Side-chain edits in an antibody Fv designed against a YbjN domain-containing protein

The target was a YbjN domain-containing protein from Alphaproteobacteria.

Target sequence: MRALLSDLENNNFNPLDLIEDIVVSNDWPHNRADSNTLYVEVGGEWCDYQLTLAWSNDHKLLQYTWTYNIKVPMKKYNTLYALLNKINLNISSGHFELWVDEGYLMYRNSLISFDYSSITPEKIEYILSSSLADCDKYYPTFQFLLWGDKTPSQAIEASLLETQGEA

Starting Fv, numbered sequentially along each chain: VH: QVQLVQSGAEVKKPGASVKVSCKGSGYRFLSGYIHWVRQAPGQRLEWIGEIDPLISVAKYNQKFKGRVTLTVDISASTAYMELSSLRSEDTAVYYCARPGRRKRKIIEIWGQGTLVTVSS VL: DVVMTQSPLSLPVTPGEPASISCRSSQSVLNIFGKNYLNWYLQKPGQSPQLLIYGASNRASGVPDRFSGSGSGTDFTLKISRVEAEDVGVYYCMQNYELPYTFGQGTKVEIK

Structure prediction before any mutation:
């Protein structure tokens, strides 16, 4: 009974407070827009991303969105849709999508939790690093499609052949 | 140490071309754009263009349209800027620059600069 | 092109005194996520530019606490709380919001 009451008292737990502590400890530029929204700038392998974290207490849902800082030309929308379908068939978690109204390419995923004690710094760091890795993995594919005059299949193939040369 | 090392000073006549090299070290060459910026004597910094070494696609300031070409040699970890049809007003120090190690959009690491002098 | 306008263009200062430099953009450099694409550089005599401030207000690594940036949208300010002799040079604001990236005219800071 006392443990159950403690779980009910934790119903106001906001994972964005924990995530903000992680972000501050990593010295990442961020903006806590309100109690349910946190924006973070995160450097990736190829580019910088805008990470948007949104918390819904009603649904116990943490949504996290990685936005590429790339405005997609409208003439590329239809070919991008085809590429998105191919990529999304091959990823095990989350999805890539186009924010059509603003023209931004995004990755979006959600964490649903019935037990707030399972939301730990280690779990948060894992889901953010894993999703960032997916964004980095497909960045070359998107760039080949958008600027490299590749078809969706060619863009995927070109990404597999990228050089391993390092400075 | 992330470093950009540029080729030495050049003296050119009007109408000639110049090709400045920028060798990078201490980072993944394919990660992040290489920018080119110039500064004429007593003038502000002026962005010339950028090249994405991953796909070898460049974007240019329209002021230099048709006269500047940005390229990369991935195997040599080197970027190049070629400026053709040189004029006396092209006399400037030319810099290459890139983002820091965290692959931010922020131009942070600069080469030492290459003085190009165009004189008759 | 986004025009960047600095004020003043020349700023003689006494060591130990504060200094303030203004930068105005001809259009907003604030993105939809509330990030300002405004940076400050110092070019010391005979040197390449060095990054001081990025994102309007974030100090680059190794930059002393006496440097601070503020502002949003179109109006930005760089402040030096106590100018030191090593701070002489030309200060540039720069926008990386849209191509072509553009710099201000520069503000020459001198000890006087």

All structures and binding changes described here were computed predictions, not experimental observations.

1. The first edit was heavy-chain I55E, in CDR-H2, where the isoleucine lay against target Q143, F144 and W147. The edit was predicted to be a severe setback. The variant could not be placed on the target with confidence, so its contacts were unknown. A likely explanation was that glutamate, which is costly to remove from water, made a poor partner for the aromatic rings on this helical surface. The starting design remained the parent sequence, the best so far and the basis for the next step.

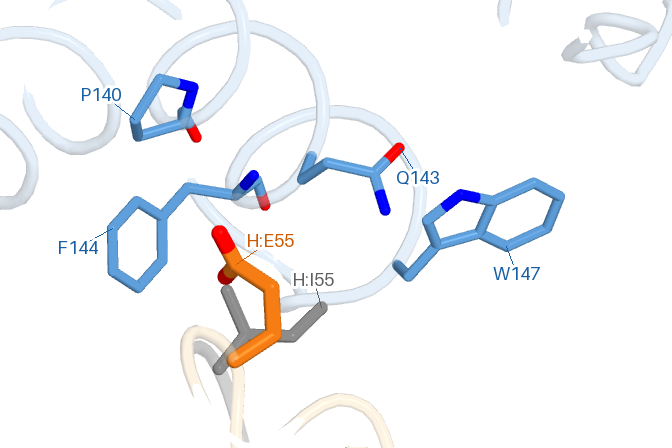
Heavy-chain I55E, overlaid on the earlier design's pose near target Q143, F144 and W147, with the old side chain gray, the new one orange and target residues blue. Throughout, dashed lines are the polar contacts of just the one model drawn; a bond that most other predictions lack is treated as absent in the text.

2. This step combined light-chain F33L and N58V. In CDR-L1, F33 rested on target Y39, Q50, T67 and W99, whereas N58, in CDR-L2, had no consistent partner. Together, the edits were expected to make binding weaker, and no reliable structure of the complex emerged. Leucine may have covered the target's strands less well than a flat ring, but the effects of the two edits could not be separated. Neither was kept.

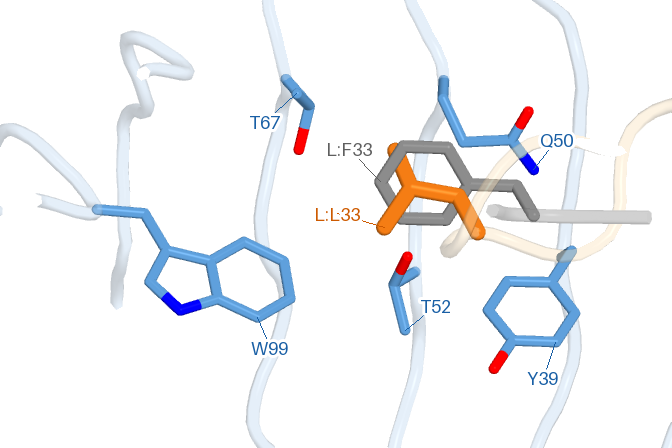
Light-chain F33L beside target Y39, Q50, T67 and W99.

3. Heavy-chain V57I enlarged a CDR-H2 side chain that touched target W147. Predicted affinity stayed about level with that of the parent sequence. Isoleucine met the same tryptophan, so its extra carbon apparently added little. Elsewhere, heavy-chain D52 lost its hydrogen bond to target Q143, and light-chain F33 lost contact with target W99, without an evident net cost. Valine was retained.

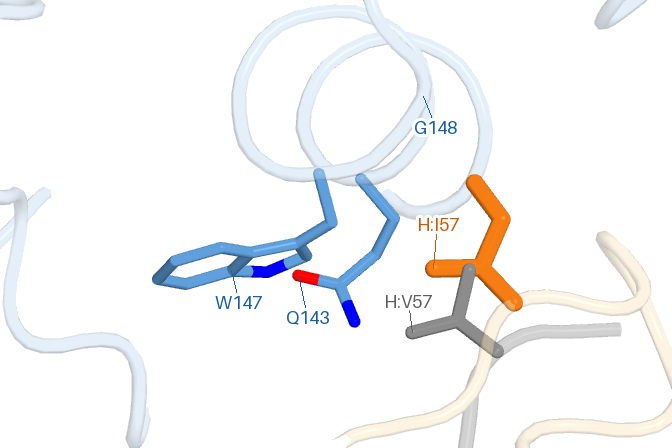
Heavy-chain V57I with target Q143, W147 and G148.

4. Light-chain F33E put a carboxylate in place of the ring that covered target Y39, Q50, T67 and W99. This variant was predicted to bind the target far worse, and its position on the target was uncertain. Because the edit was made alone, the loss could be assigned to position 33. Removing a broad nonpolar face and introducing a charge probably both contributed, a reading consistent with the smaller setback of the leucine-containing variant in step 2. The edit was discarded.

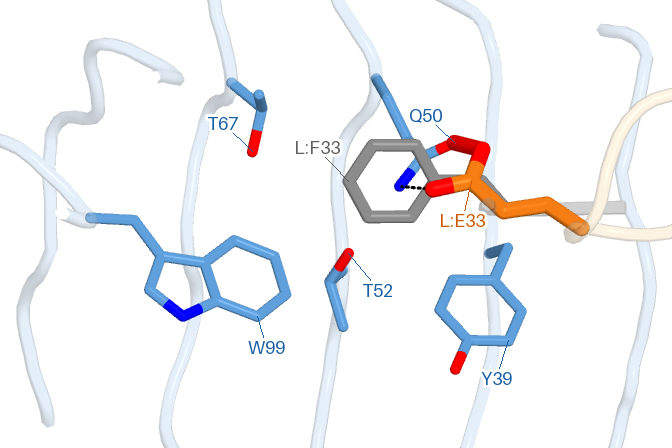
Light-chain F33E among target Y39, Q50, T52, T67 and W99.

5. Light-chain K35F replaced a CDR-L1 lysine that lay against target E41 and formed a salt bridge with it. The computed effect on binding was strongly favorable. Phenylalanine stayed in contact with target E41 and also reached P29, H30, Y39, V40 and Q50. New hydrogen bonds appeared elsewhere, linking heavy-chain S31 to the backbone of target E45, the backbone of light-chain F33 to target N31, and light-chain Y37 to target E41. An exposed salt bridge often contributes little because water competes for both charges, and a ring spread across the strands probably offered more. This variant became the parent sequence.

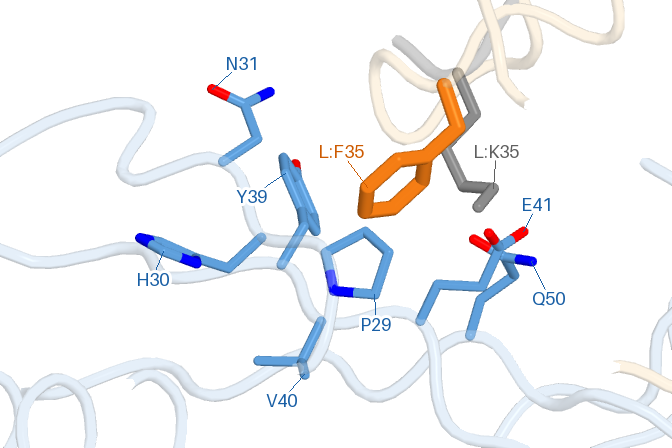
Light-chain K35F with target P29, H30, Y39, V40, E41 and Q50.

6. Heavy-chain L30V shortened a CDR-H1 residue that only grazed target W46, E162 and E166. In the prediction, the edit was a wash. Valine settled against target W46, while heavy-chain S31 lost its hydrogen bond to the backbone of target E45. Either aliphatic side chain seemed adequate beside the tryptophan, and leucine stayed.

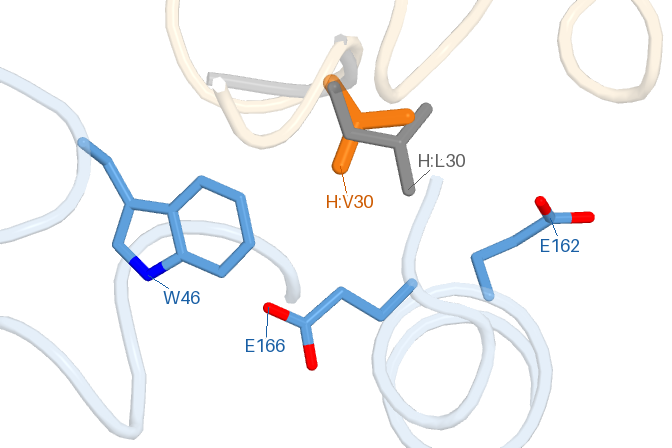
Heavy-chain L30V near target W46, E162 and E166.

7. Heavy-chain I55H was paired with light-chain Y54W. The isoleucine contacted target Q143, F144 and W147, and the tyrosine, a framework residue, just brushed target P29. The pair was expected to make binding much weaker, and the modelled complex was too uncertain to interpret. In light of step 1, placing a more polar residue at heavy-chain position 55 was a plausible cause, although the bulky tryptophan could also have interfered. The parent sequence was unchanged.

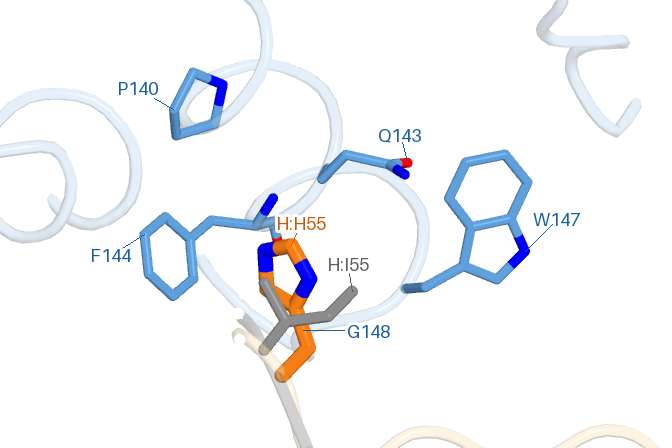
Heavy-chain I55H beside target P140, Q143, F144 and W147.

8. Light-chain N58Y changed a CDR-L2 asparagine that by now made glancing contact with target P29. Predicted affinity improved over that of the parent sequence. Tyrosine lay against the proline and formed a hydrogen bond to the backbone of target H30. Aromatic rings pair well with proline, and the longer side chain probably bridged a gap that asparagine could not. The gain came even though heavy-chain Y33 lost its hydrogen bond to target Q143 and heavy-chain K59 lost contact with target W147. The edit was carried forward alongside light-chain K35F.

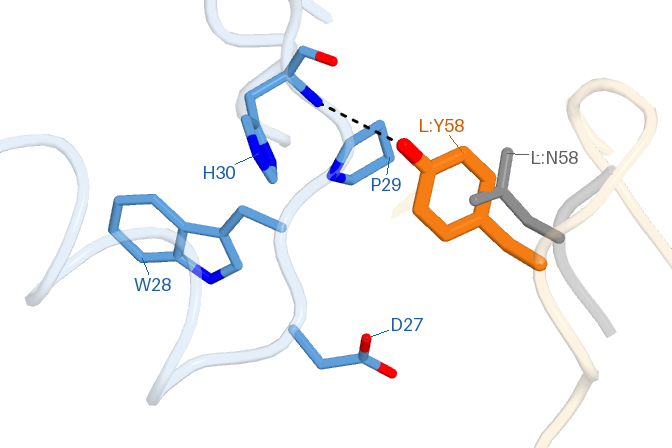
Light-chain N58Y with target D27, W28, P29 and H30.

9. Light-chain Y58T exchanged that tyrosine, with its contacts to target P29 and the H30 backbone, for a small polar residue. The resulting variant was predicted to bind less well. Threonine made no lasting contact with the target, presumably because its hydroxyl sat too close to the binder's main chain to reach. A contact gained between light-chain I32 and target Y104 did not make up the difference, and tyrosine was kept.

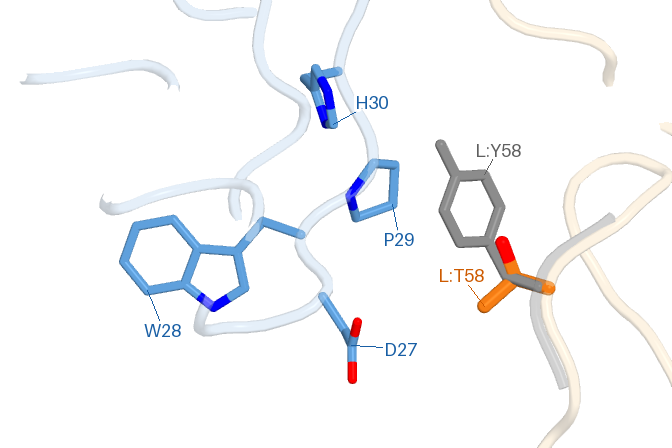
Light-chain Y58T beside the target segment from D27 to H30.

10. Heavy-chain V57L altered the valine next to target W147. The computed effect on binding was negligible. Leucine touched the same tryptophan, and heavy-chain L30 lost contact with target E166. As in step 3, a larger aliphatic group found no additional partner, which suggested that exact shape mattered little here. The edit was not adopted.

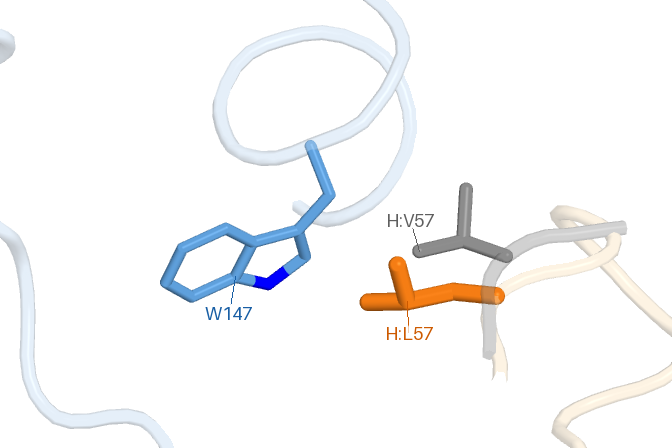
Heavy-chain V57L next to target W147.

11. This step joined heavy-chain K103H with light-chain F33W. The lysine, in CDR-H3, touched target P29 and donated a hydrogen bond to the backbone of target E41. The phenylalanine covered target Y39, Q50, T67 and W99, with its backbone bonded to target N31. The combination was predicted to be roughly neutral. Histidine kept only the proline contact, while tryptophan preserved its predecessor's interactions except that it traded target W99 for Y104. Light-chain position 33 thus appeared to accept another aromatic ring, although opposing effects of the two edits could have cancelled. Neither was carried forward.

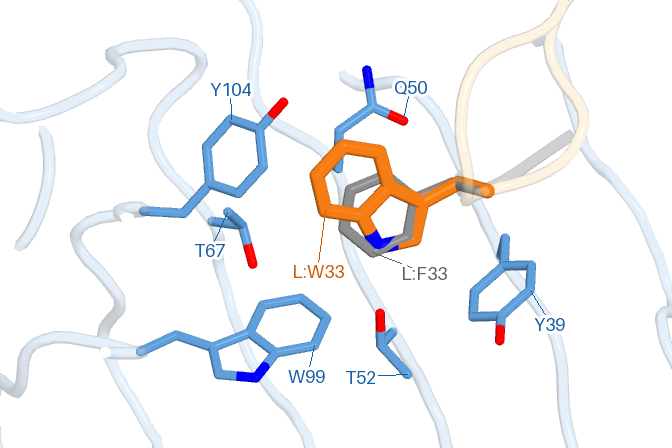
Light-chain F33W among target Y39, Q50, T67, W99 and Y104.

12. Heavy-chain D52M replaced a CDR-H2 aspartate that accepted a hydrogen bond from target Q143. The edit was expected to leave binding much as it was. Methionine lay against target Y139 and Q143, while heavy-chain V57 lost contact with target W147. The new packing may have roughly repaid the interactions given up. Aspartate remained in the parent sequence.

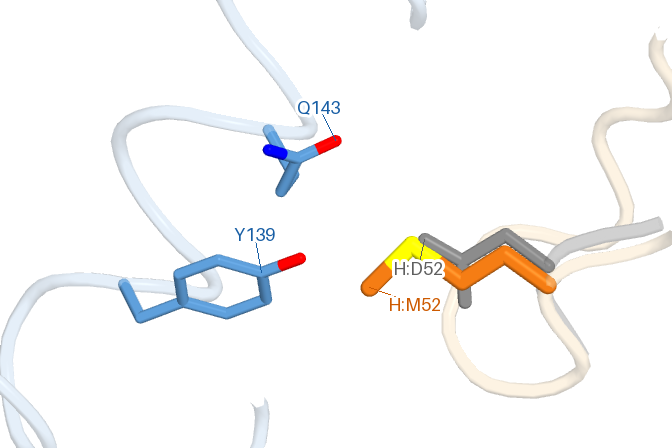
Heavy-chain D52M with target Y139 and Q143.

13. Heavy-chain S31T added a methyl group to a CDR-H1 serine that was hydrogen-bonded to the backbone of target E45. Modelled affinity was essentially unchanged. Threonine gave up that bond and leaned on target W46 instead. Heavy-chain L54 gained contact with target F144, but light-chain I32 and F33 parted from target E102 and W99, respectively. The exchange appeared to be an even one, and the parent sequence stood.

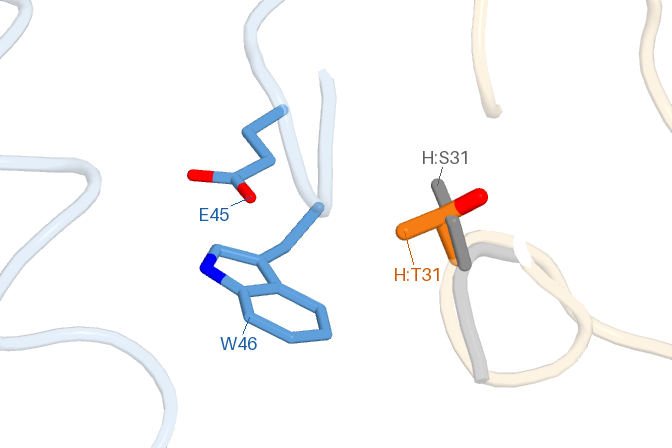
Heavy-chain S31T beside target E45 and W46.

14. Light-chain Y58V put a small nonpolar residue in place of the tyrosine that engaged target P29 and the H30 backbone. This variant was predicted to bind the target worse. Valine, like threonine, had no stable partner. Light-chain I32 gained contact with target Y104, but packing was lost between heavy-chain R28 and target E166 and between light-chain F33 and target W99. Asparagine, threonine and valine had all fallen short of tyrosine, which implied that a short side chain was insufficient whatever its polarity. The edit was dropped.

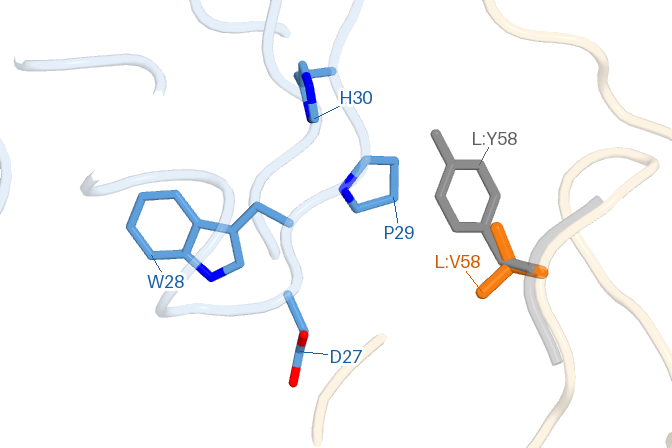
Light-chain Y58V near target D27, W28, P29 and H30.

15. Heavy-chain S31T and K103F were made together. The serine bonded to the backbone of target E45, and the lysine touched target P29 and bonded to the backbone of target E41. The computed effect was favorable. Threonine again met target W46, while phenylalanine spread over target P29, E41, V42, G43 and D48. Heavy-chain L54 gained contact with target F144, and heavy-chain V57 loosened from target W147. Since S31T alone had been neutral in the same parent sequence, the gain probably came from K103F, though cooperation between the edits was not excluded. The phenyl ring seemed to cover surface that neither lysine nor histidine had filled. Both edits entered the parent sequence.

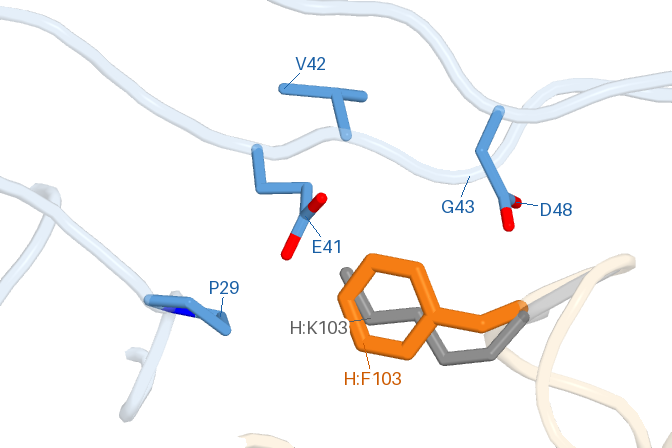
Heavy-chain K103F with target P29, E41, V42, G43 and D48.

16. Heavy-chain F103R was combined with light-chain Y37K. The phenylalanine lay across target P29, E41, V42, G43 and D48, and the CDR-L1 tyrosine formed hydrogen bonds with target E41 and Q50. The pair was a predicted setback. Arginine retained only the proline contact, lysine formed a salt bridge with target E41, and heavy-chain L54 lost contact with target W46. Neither edit could be blamed alone, but the result echoed step 5 in suggesting that positive charge was a poor substitute for a well-placed ring near this glutamate. Both edits were set aside.

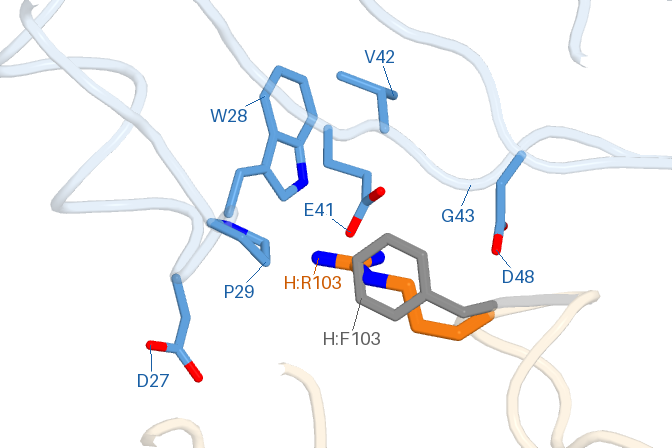
Heavy-chain F103R near target W28, P29, E41, G43 and D48.

17. Heavy-chain V57I was made again, this time in a parent sequence whose valine only skimmed target W147. The edit was expected to make no appreciable difference to binding. Isoleucine restored fuller contact with the tryptophan, but that contact apparently counted for little, in agreement with steps 3 and 10. Valine was left in place.

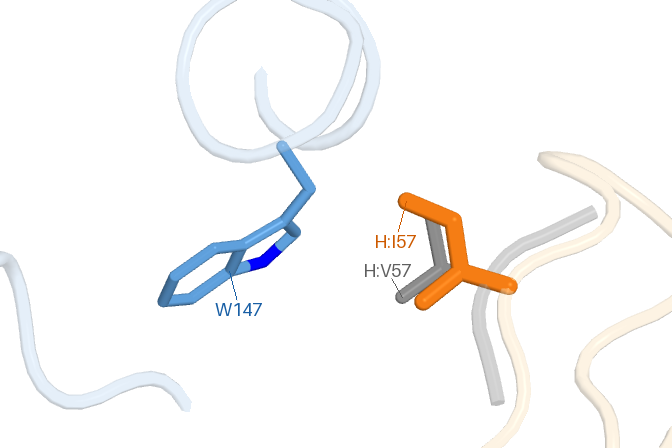
Heavy-chain V57I beside target W147.

The best design of the series was the variant from step 15, which carried heavy-chain S31T and K103F and light-chain K35F and N58Y. It was predicted to bind far better than the starting design, and its interface was modelled with confidence.

Final sequence: VH: QVQLVQSGAEVKKPGASVKVSCKGSGYRFLTGYIHWVRQAPGQRLEWIGEIDPLISVAKYNQKFKGRVTLTVDISASTAYMELSSLRSEDTAVYYCARPGRRFRKIIEIWGQGTLVTVSS VL: DVVMTQSPLSLPVTPGEPASISCRSSQSVLNIFGFNYLNWYLQKPGQSPQLLIYGASYRASGVPDRFSGSGSGTDFTLKISRVEAEDVGVYYCMQNYELPYTFGQGTKVEIK

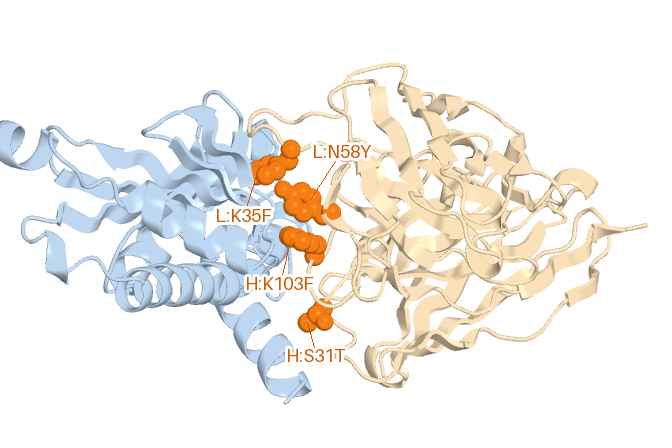
The whole final complex, with the target pale blue, the binder pale orange and the side chains that differ from the start shown as orange spheres.

Above all, the predictions favored aromatic side chains over the target's strands and the neighboring P29 loop. Phenylalanine was preferred to lysine at light-chain position 35 and probably at heavy-chain position 103, despite the nearby target E41. Light-chain position 58 did best with tyrosine, which reached both target P29 and the H30 backbone. Light-chain position 33 suited phenylalanine, or possibly tryptophan, against target Y39, Q50 and T67. On the helical surface around target F144 and W147, the favored design kept the nonpolar heavy-chain I55, with L54 beside it.

Polar contacts accompanied this packing in the final model, although their individual worth was not tested. Heavy-chain R28 paired with target E45 and E166, heavy-chain R102, R104 and K105 made hydrogen bonds involving backbone atoms, and light-chain Y37 bonded to target E41 and Q50. Heavy-chain positions 30, 31, 52 and 57 tolerated the single edits tried without predicted benefit. The predictions argued against glutamate at heavy-chain 55 or light-chain 33, against short side chains at light-chain 58, and against giving up a well-seated ring for a salt bridge to target E41.